# Minibinder mutants against a VOC domain-containing protein

The target is a VOC domain-containing protein from Actinomycetes.

Target sequence: MRYDVATVRGGVPLAGAPRYRSGMAIDLYAGVCVGDYDRALDWYERLLGAPPSLETGEGEAVWDLGEHRALFIDHRPEHAGHGRHTIFVGTVEDLQVWVARVADRGIEPVRWEESPDGMREAMYQDPEGSVIYFGGTPADAARPSAGAPRHTS

Starting binder sequence: SVKERILAEARKPNPDNALIVSMLKEVADTNHPQAIEIFKEVYKVAKEMGNMDLAFETIPIAKEWKAQQ

This is the structural model for those sequences.
Amino acid sequence: MRYDVATVRGGVPLAGAPRYRSGMAIDLYAGVCVGDYDRALDWYERLLGAPPSLETGEGEAVWDLGEHRALFIDHRPEHAGHGRHTIFVGTVEDLQVWVARVADRGIEPVRWEESPDGMREAMYQDPEGSVIYFGGTPADAARPSAGAPRHTS
Amino acid sequence: SVKERILAEARKPNPDNALIVSMLKEVADTNHPQAIEIFKEVYKVAKEMGNMDLAFETIPIAKEWKAQQ
Repeated sequence: MRYDVATVRGGVPLAGAPRYRSGMAIDLYAGVCVGDYDRALDWYERLLGAPPSLETGEGEAVWDLGEHRALFIDHRPEHAGHGRHTIFVGTVEDLQVWVARVADRGIEPVRWEESPDGMREAMYQDPEGSVIYFGGTPADAARPSAGAPRHTS
Repeated sequence: SVKERILAEARKPNPDNALIVSMLKEVADTNHPQAIEIFKEVYKVAKEMGNMDLAFETIPIAKEWKAQQ
């Protein structure tokens, strides 16, 4: 496995730098304001492929995206339709699988975008105008953490 | 009750998050009859108190519990 801490390759961190407690942990709550909560709940469940991890009963639903990241919808009609988030789901091949699964649940991307370096994004628009992109990176930028072995027994 | 004990801790000025998380995991592991209500209330209280670490710890516990139902 290779992580970002590969920047300590060839050595210990600089003298005097804190090596335990680098500061605050950052948690990401990526919010989308929605006007029609029940309609949005159905749409985001189909987009993300799972029921929400929690619903508060007060107009909020949360999906765990792992590792201190969450997406939530929140009933705020005056702010509905203005969200924009980009979520990378792996390589371009992983993205194609992801988009096919979303299509099986009844939602198609409104368009595809490609950057000069081969990165691709599929743009989705919720019923009220907020935008979710799913992104994928070129396969030649292979990820070191791809697929931990599965225990099947 | 377990719910009342968890929420009382969550409302303290300096809550013991590790204790709350261990109790939430026990609620999940025993499939407590009020599990989903407890997860929802802890999440809401954590947000009200500005305890976002606890709020984030609650989410995956609820997700895994729901997957086992």

All structures and binding effects described here are inferred by computation, not observed in experiments.

## The contact face of binder helices 3 and 4

The first mutant changes Lys44 to Met in binder helix 3, and predicted binding is essentially unchanged. The lysine rests against target Thr56 and forms a salt bridge with target Glu58. Methionine touches both without a charge, which suggests that this salt bridge is dispensable. The starting design is retained.

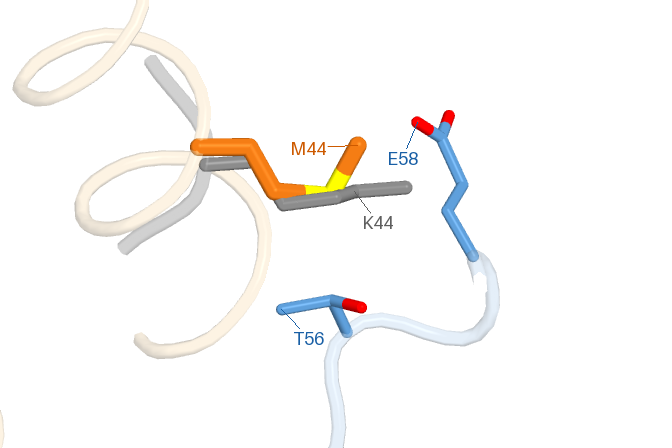
Binder Lys44 to Met beside target Thr56 and Glu58, with the old side chain gray, the new one orange and target residues blue. These views use one predicted model apiece and draw its polar contacts as dashes; the text counts only contacts that most of the models share.

With Tyr43 to Leu, also in helix 3, predicted binding is greatly reduced. The tyrosine lies across target Tyr29, Leu54, Thr56 and Val62 and hydrogen-bonds to target Glu60. The mutant has no reliable placement on the target, plausibly because leucine offers neither a flat ring nor a polar group.

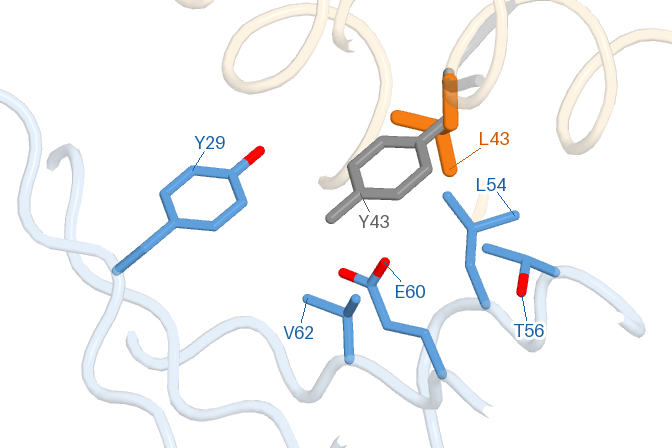
Binder Tyr43 to Leu, overlaid on the earlier pose, with target Tyr29, Leu54, Thr56, Glu60 and Val62.

Changing Ile59 to Tyr in binder helix 4 makes the modelled interface deteriorate sharply. Isoleucine nestles among target Tyr29, Val62 and Asp64, whereas the tyrosine mutant yields no dependable complex. The site probably has room for an aliphatic side chain but not for a long, rigid ring.

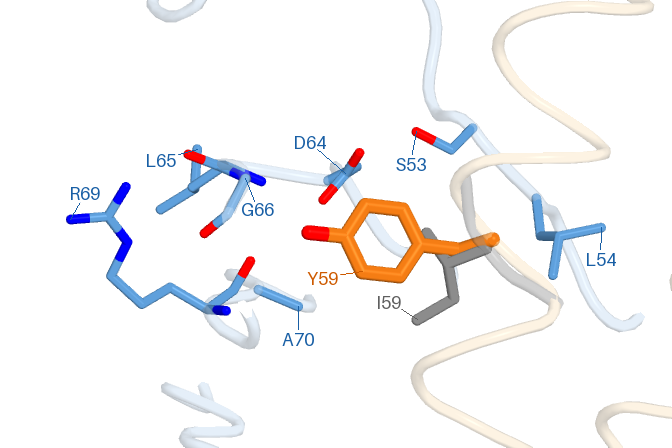
Binder Ile59 to Tyr, overlaid on the earlier pose, near target Leu54, Asp64 and Ala70.

The Lys63 to Tyr mutant, one turn along helix 4, is predicted to bind much more weakly. Lysine lies against target Asp64, and its replacement leaves the binding position uncertain. A flexible, positive side chain likely suits this acidic neighbor better than a neutral aromatic one.

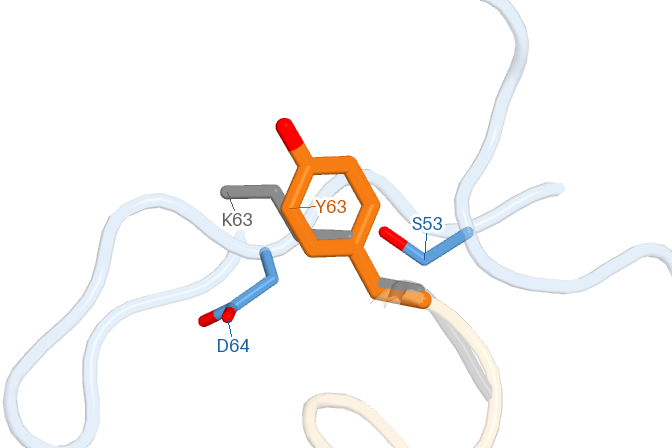
Binder Lys63 to Tyr, overlaid on the earlier pose, with target Ser53 and Asp64.

Combining Phe56 to His with Lys66 to Glu, both in helix 4, gives a mutant that comes out far behind in the prediction. The phenylalanine covers target Asp27, Tyr29, His68, Arg69 and Ala70, and the lysine hydrogen-bonds to the backbone of target Pro52. No convincing complex forms. Histidine is more polar than phenylalanine and glutamate cannot donate that hydrogen bond, so either mutation could be responsible.

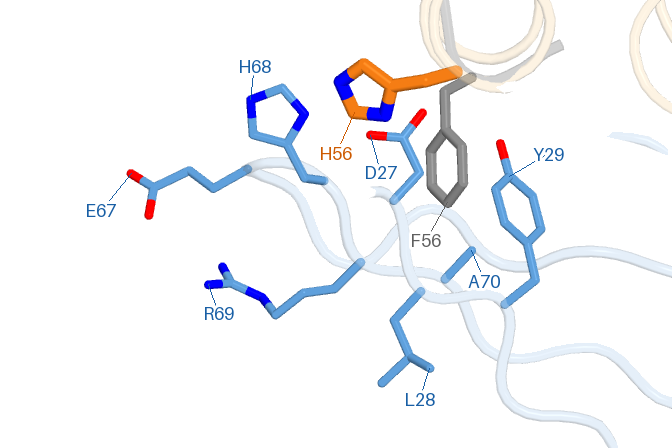
Binder Phe56 to His among target Asp27, Tyr29, His68, Arg69 and Ala70.

When Lys44 to Tyr is paired with Lys47 to Glu in helix 3, predicted binding is again strongly reduced. The lysines form salt bridges with target Glu58 and Glu60, respectively, and the mutant cannot be placed with confidence. Since position 44 tolerates losing its charge, repulsion at 47 or bulk at 44 is a likelier cause, though the two are not separated. The starting design remains the best so far.

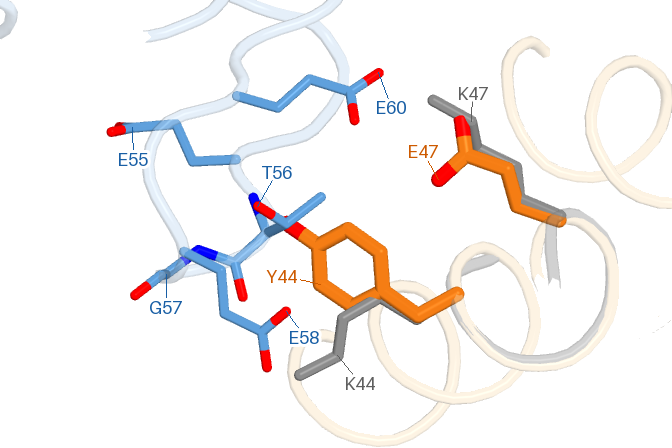
Binder Lys44 to Tyr and Lys47 to Glu, overlaid on the earlier pose, near target Thr56, Glu58 and Glu60.

## Around target Leu54 and Tyr29

Mutating Phe39 to Met in binder helix 3 leaves predicted binding about the same. Both side chains only graze target Leu54, so the exchange alters little at the interface. It is not carried forward.

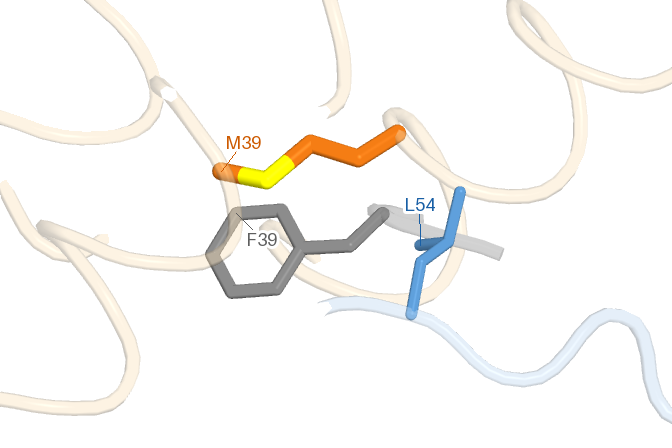
Binder Phe39 to Met near target Leu54.

With Ala62 to Ser in helix 4, the modelled interface improves. Serine keeps the alanine's contact with target Leu54 and adds a hydrogen bond to the backbone of target Ser53. A small hydroxyl probably suits this spot because it can reach the strand's backbone while taking little extra room. Elsewhere, binder Tyr43 gains a hydrogen bond to target Tyr29, and binder Lys40 meets target Thr56. This mutant becomes the best design so far.

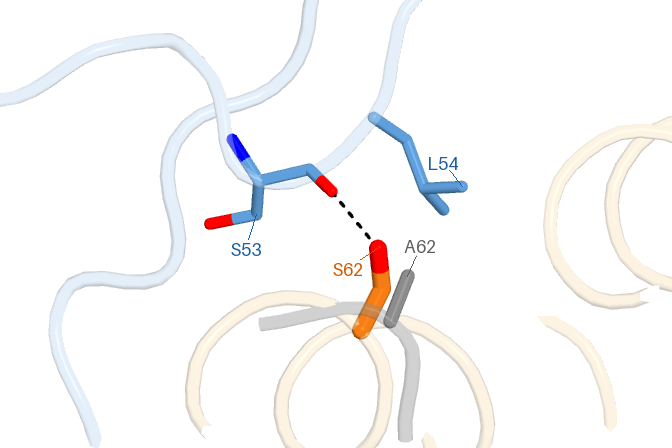
Binder Ala62 to Ser beside target Ser53 and Leu54.

Adding Tyr43 to His and Ile59 to Leu yields a mutant that is predicted to bind more tightly. Histidine keeps a ring against target Tyr29, Leu54 and Thr56, but gives up the tyrosine's hydrogen bonds and its reach to target Glu60 and Val62. Leucine retains the isoleucine's contacts with target Leu54, Val62 and Asp64 and also touches target Tyr29.

The binder shifts, bringing its Pro60 against target Asp64 and drawing its Lys40 and Lys44 away from target Thr56. A closer fit of helix 4 may underlie the gain, but neither mutation can be credited alone. Both join Ser62 in the best design so far.

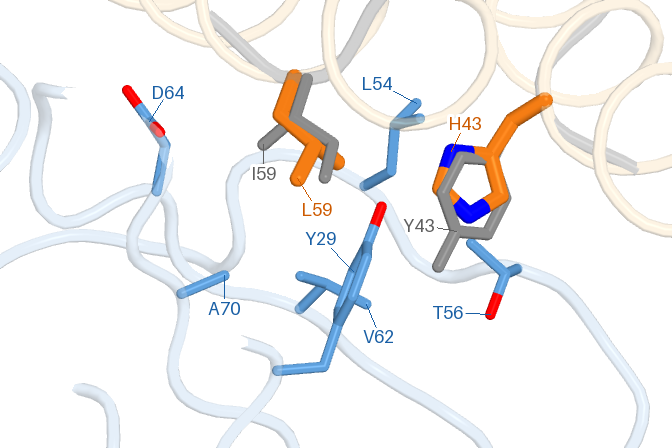
Binder Ile59 to Leu and Tyr43 to His, with the old binder overlaid on the new pose, among target Tyr29, Leu54, Thr56, Val62 and Asp64.

The mutation Ala55 to Gly in helix 4 greatly reduces predicted binding. Alanine makes only glancing contact with target Tyr29, yet the glycine mutant has no well-defined pose. So small a contact hardly explains the loss, and glycine may instead destabilize the helix that carries much of the interface.

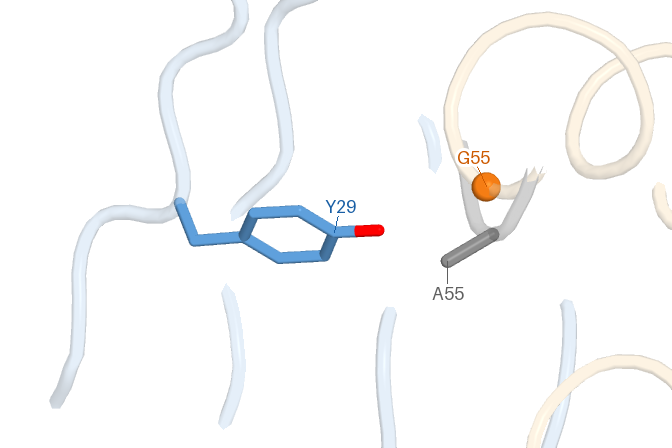
Binder Ala55 to Gly, overlaid on the earlier pose, near target Tyr29.

A mutant carrying His43 to Thr and Lys66 to Arg comes out far behind in the prediction. It replaces the ring lying over target Tyr29, Leu54 and Thr56 and the amine bonded to the backbone of target Pro52, and no trustworthy complex results. Arginine can still donate hydrogen bonds, which points toward the short threonine as the cause, although the pairing leaves this open.

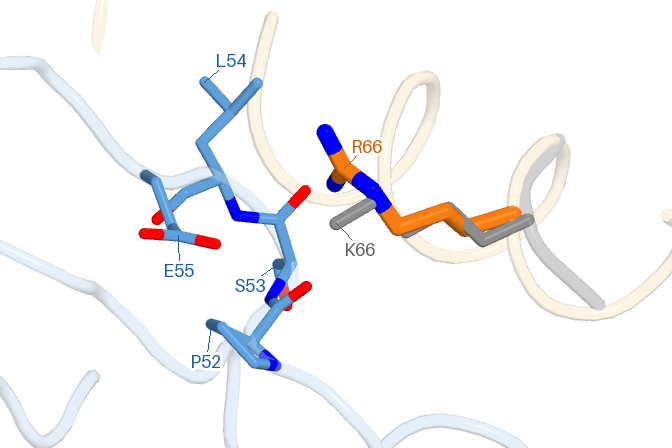
Binder Lys66 to Arg, overlaid on the earlier pose, beside target Pro52, Ser53, Leu54 and Glu55.

For Met52 to Lys together with Lys66 to Leu, both in helix 4, the modelled interface deteriorates severely. In the best design so far, the methionine just brushes target Asp27 and Tyr29, while the lysine bonds to the backbone of target Pro52. The mutant finds no reliable position. Leucine cannot make that bond, but the new charge at binder position 52 may also contribute.

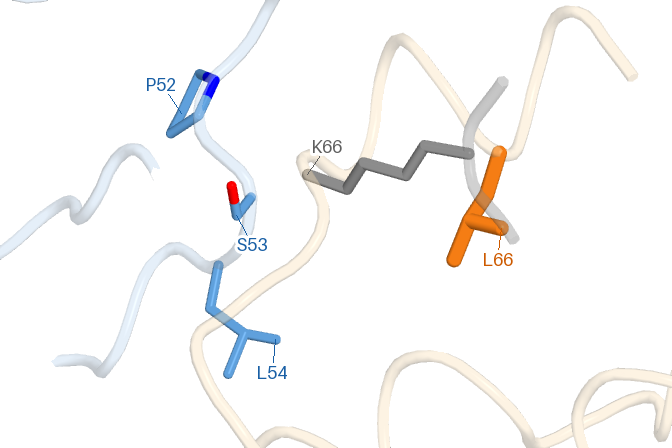
Binder Lys66 to Leu, overlaid on the earlier pose, beside target Pro52, Ser53 and Leu54.

His43 to Ile, made alone, is predicted to weaken binding greatly. The histidine's contacts with target Tyr29, Leu54 and Thr56 give way to an unresolved pose. Together with the leucine and threonine mutants, this suggests that hydrophobicity is not enough and that the site prefers a flat ring with a polar group.

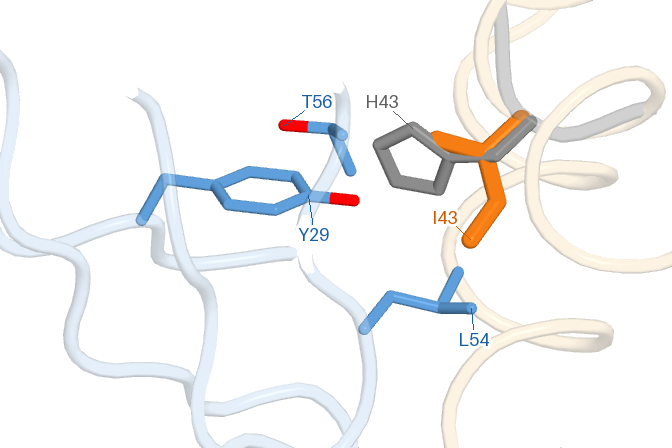
Binder His43 to Ile, overlaid on the earlier pose, with target Tyr29, Leu54 and Thr56.

## The target strands at Leu54 and Asp64

Changing Ile36 to Phe in binder helix 3 strongly reduces predicted binding. The ring makes fuller contact with target Leu54 than the isoleucine does, and binder His43 gains a hydrogen bond to target Tyr29. However, binder Phe56 loses target Ala70, and binder Leu59 loses target Tyr29. Extra bulk at the edge may pry helix 4 from more valuable contacts.

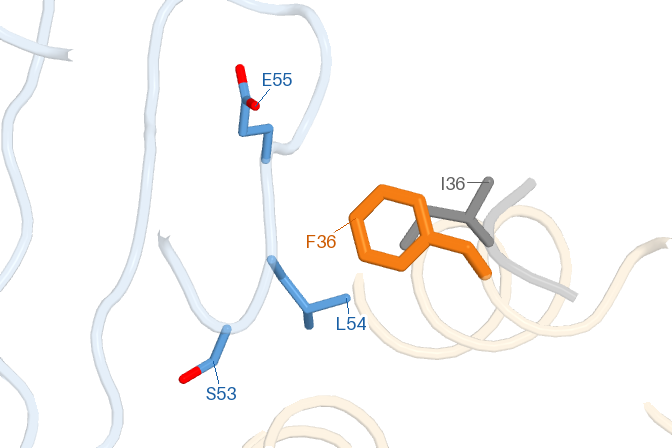
Binder Ile36 to Phe near target Ser53, Leu54 and Glu55.

The Ser62 to Tyr mutant in helix 4 is predicted to bind far more weakly. Serine sits against target Leu54 and bonds to the backbone of target Ser53, while tyrosine gives no credible complex. Both have a hydroxyl, but a space that accepts alanine and serine is probably too tight for a ring.

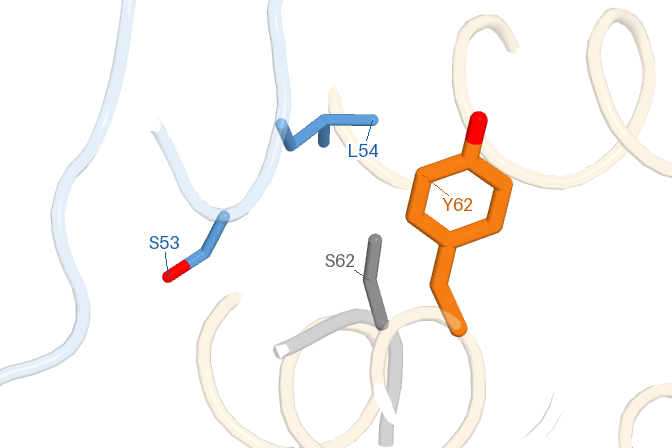
Binder Ser62 to Tyr beside target Ser53 and Leu54.

With Pro60 to Glu in helix 4, predicted binding is greatly improved. Proline rests on target Asp64, whereas glutamate hardly reaches it, so direct contact does not explain the gain. Proline lacks the backbone NH needed for helical hydrogen bonding, and replacing it may let helix 4 sit better.

Elsewhere, binder His43 hydrogen-bonds to target Tyr29, and binder Lys47 trades its salt bridge with target Glu60 for contact with that tyrosine. Binder Met52 settles against target Asp27, and binder Asp53 no longer lies close to that like charge. The mutation is carried forward in the best design so far.

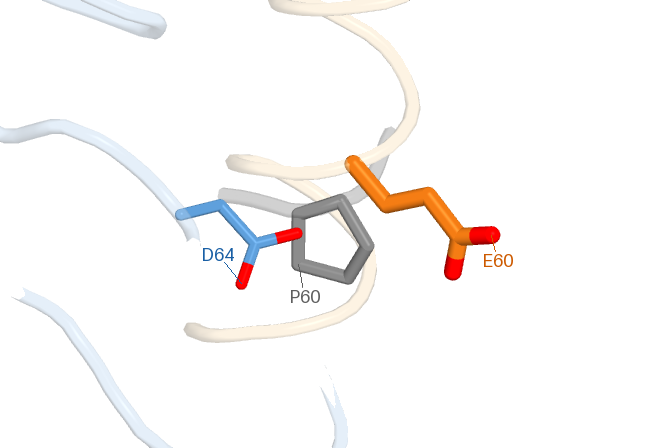
Binder Pro60 to Glu near target Asp64.

Lys63 to Tyr, repeated in this background, comes out far behind in the prediction. The lysine now touches target Ser53 and engages target Asp64 through both a salt bridge and a backbone hydrogen bond. Tyrosine again leaves the complex uncertain, consistent with a need for positive charge here.

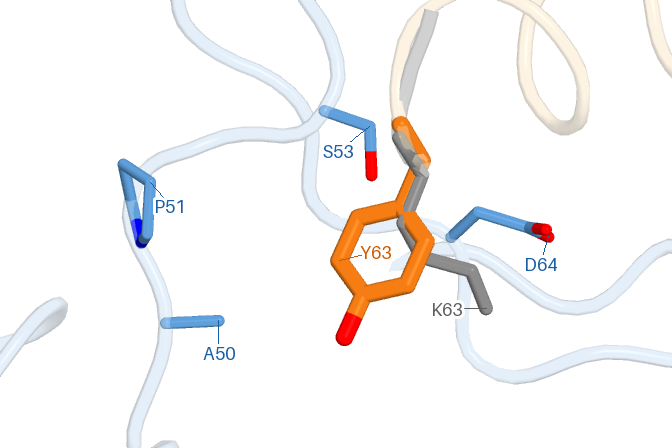
Binder Lys63 to Tyr, overlaid on the earlier pose, near target Pro51, Ser53 and Asp64.

With Phe39 to Leu in helix 3, the modelled interface deteriorates markedly. Leucine skims target Leu54 much as phenylalanine does, but helix 4 rearranges its contacts. Binder Leu59 leaves target Tyr29 for Ser53, binder Lys63 loses its backbone hydrogen bond to target Asp64, and binder Glu60 approaches that like charge. Because methionine is tolerated in the starting design, the cause may be leucine's branched shape disturbing the binder's own packing.

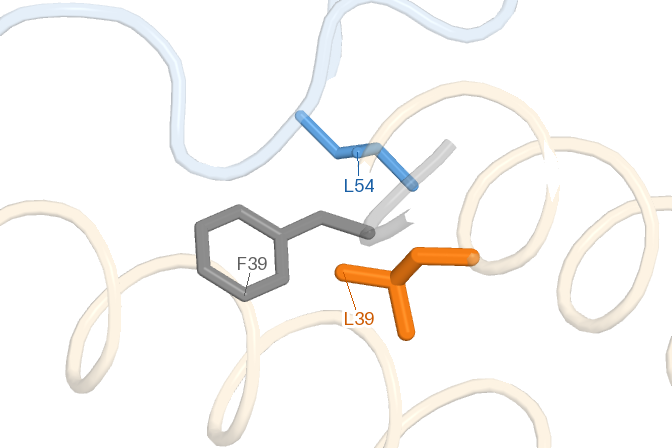
Binder Phe39 to Leu near target Leu54.

## What the target wants from a binder

The best design overall carries Tyr43 to His, Ile59 to Leu, Pro60 to Glu and Ala62 to Ser, and is predicted to bind much more tightly than the starting design. Its modelled interface is confidently placed and includes a salt bridge from binder Asp53 to target Arg2.

Final binder sequence: SVKERILAEARKPNPDNALIVSMLKEVADTNHPQAIEIFKEVHKVAKEMGNMDLAFETLEISKEWKAQQ

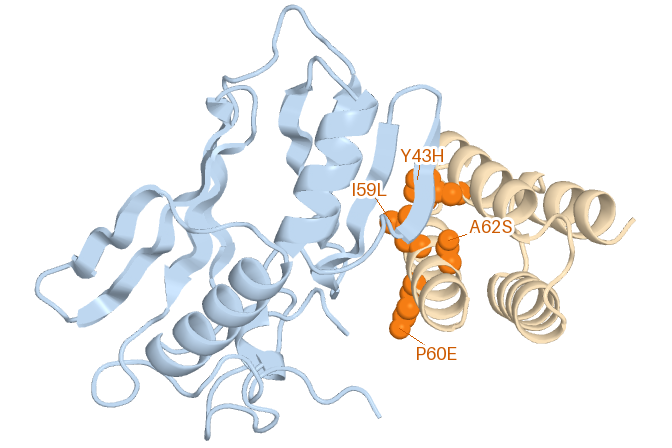
The whole final complex, with the target pale blue, the binder pale orange and side chains that differ from the start as orange spheres.

The predictions favor a binder that covers target Tyr29, Leu54 and Val62 with closely fitted side chains. Binder position 43 suits a polar ring, histidine or tyrosine, and position 59 an aliphatic residue, leucine or isoleucine. Phe56 spans the patch from target Asp27 to Ala70, although its importance is not tested alone.

Around this center, the predictions favor a small hydroxyl at binder position 62 for the backbone of target Ser53, and lysine at 63 for target Asp64. Binder Lys66 bonds to the backbone of target Pro52 and is prudent to keep, though it is only ever changed alongside another residue. The salt bridges to target Glu58 and Glu60 appear dispensable.

The predictions disfavor proline at binder position 60 and glycine at 55, probably because helix 4 must stay well formed. They also argue against aliphatic residues at 43, leucine at 39, and large rings at 36, 59, 62 and 63.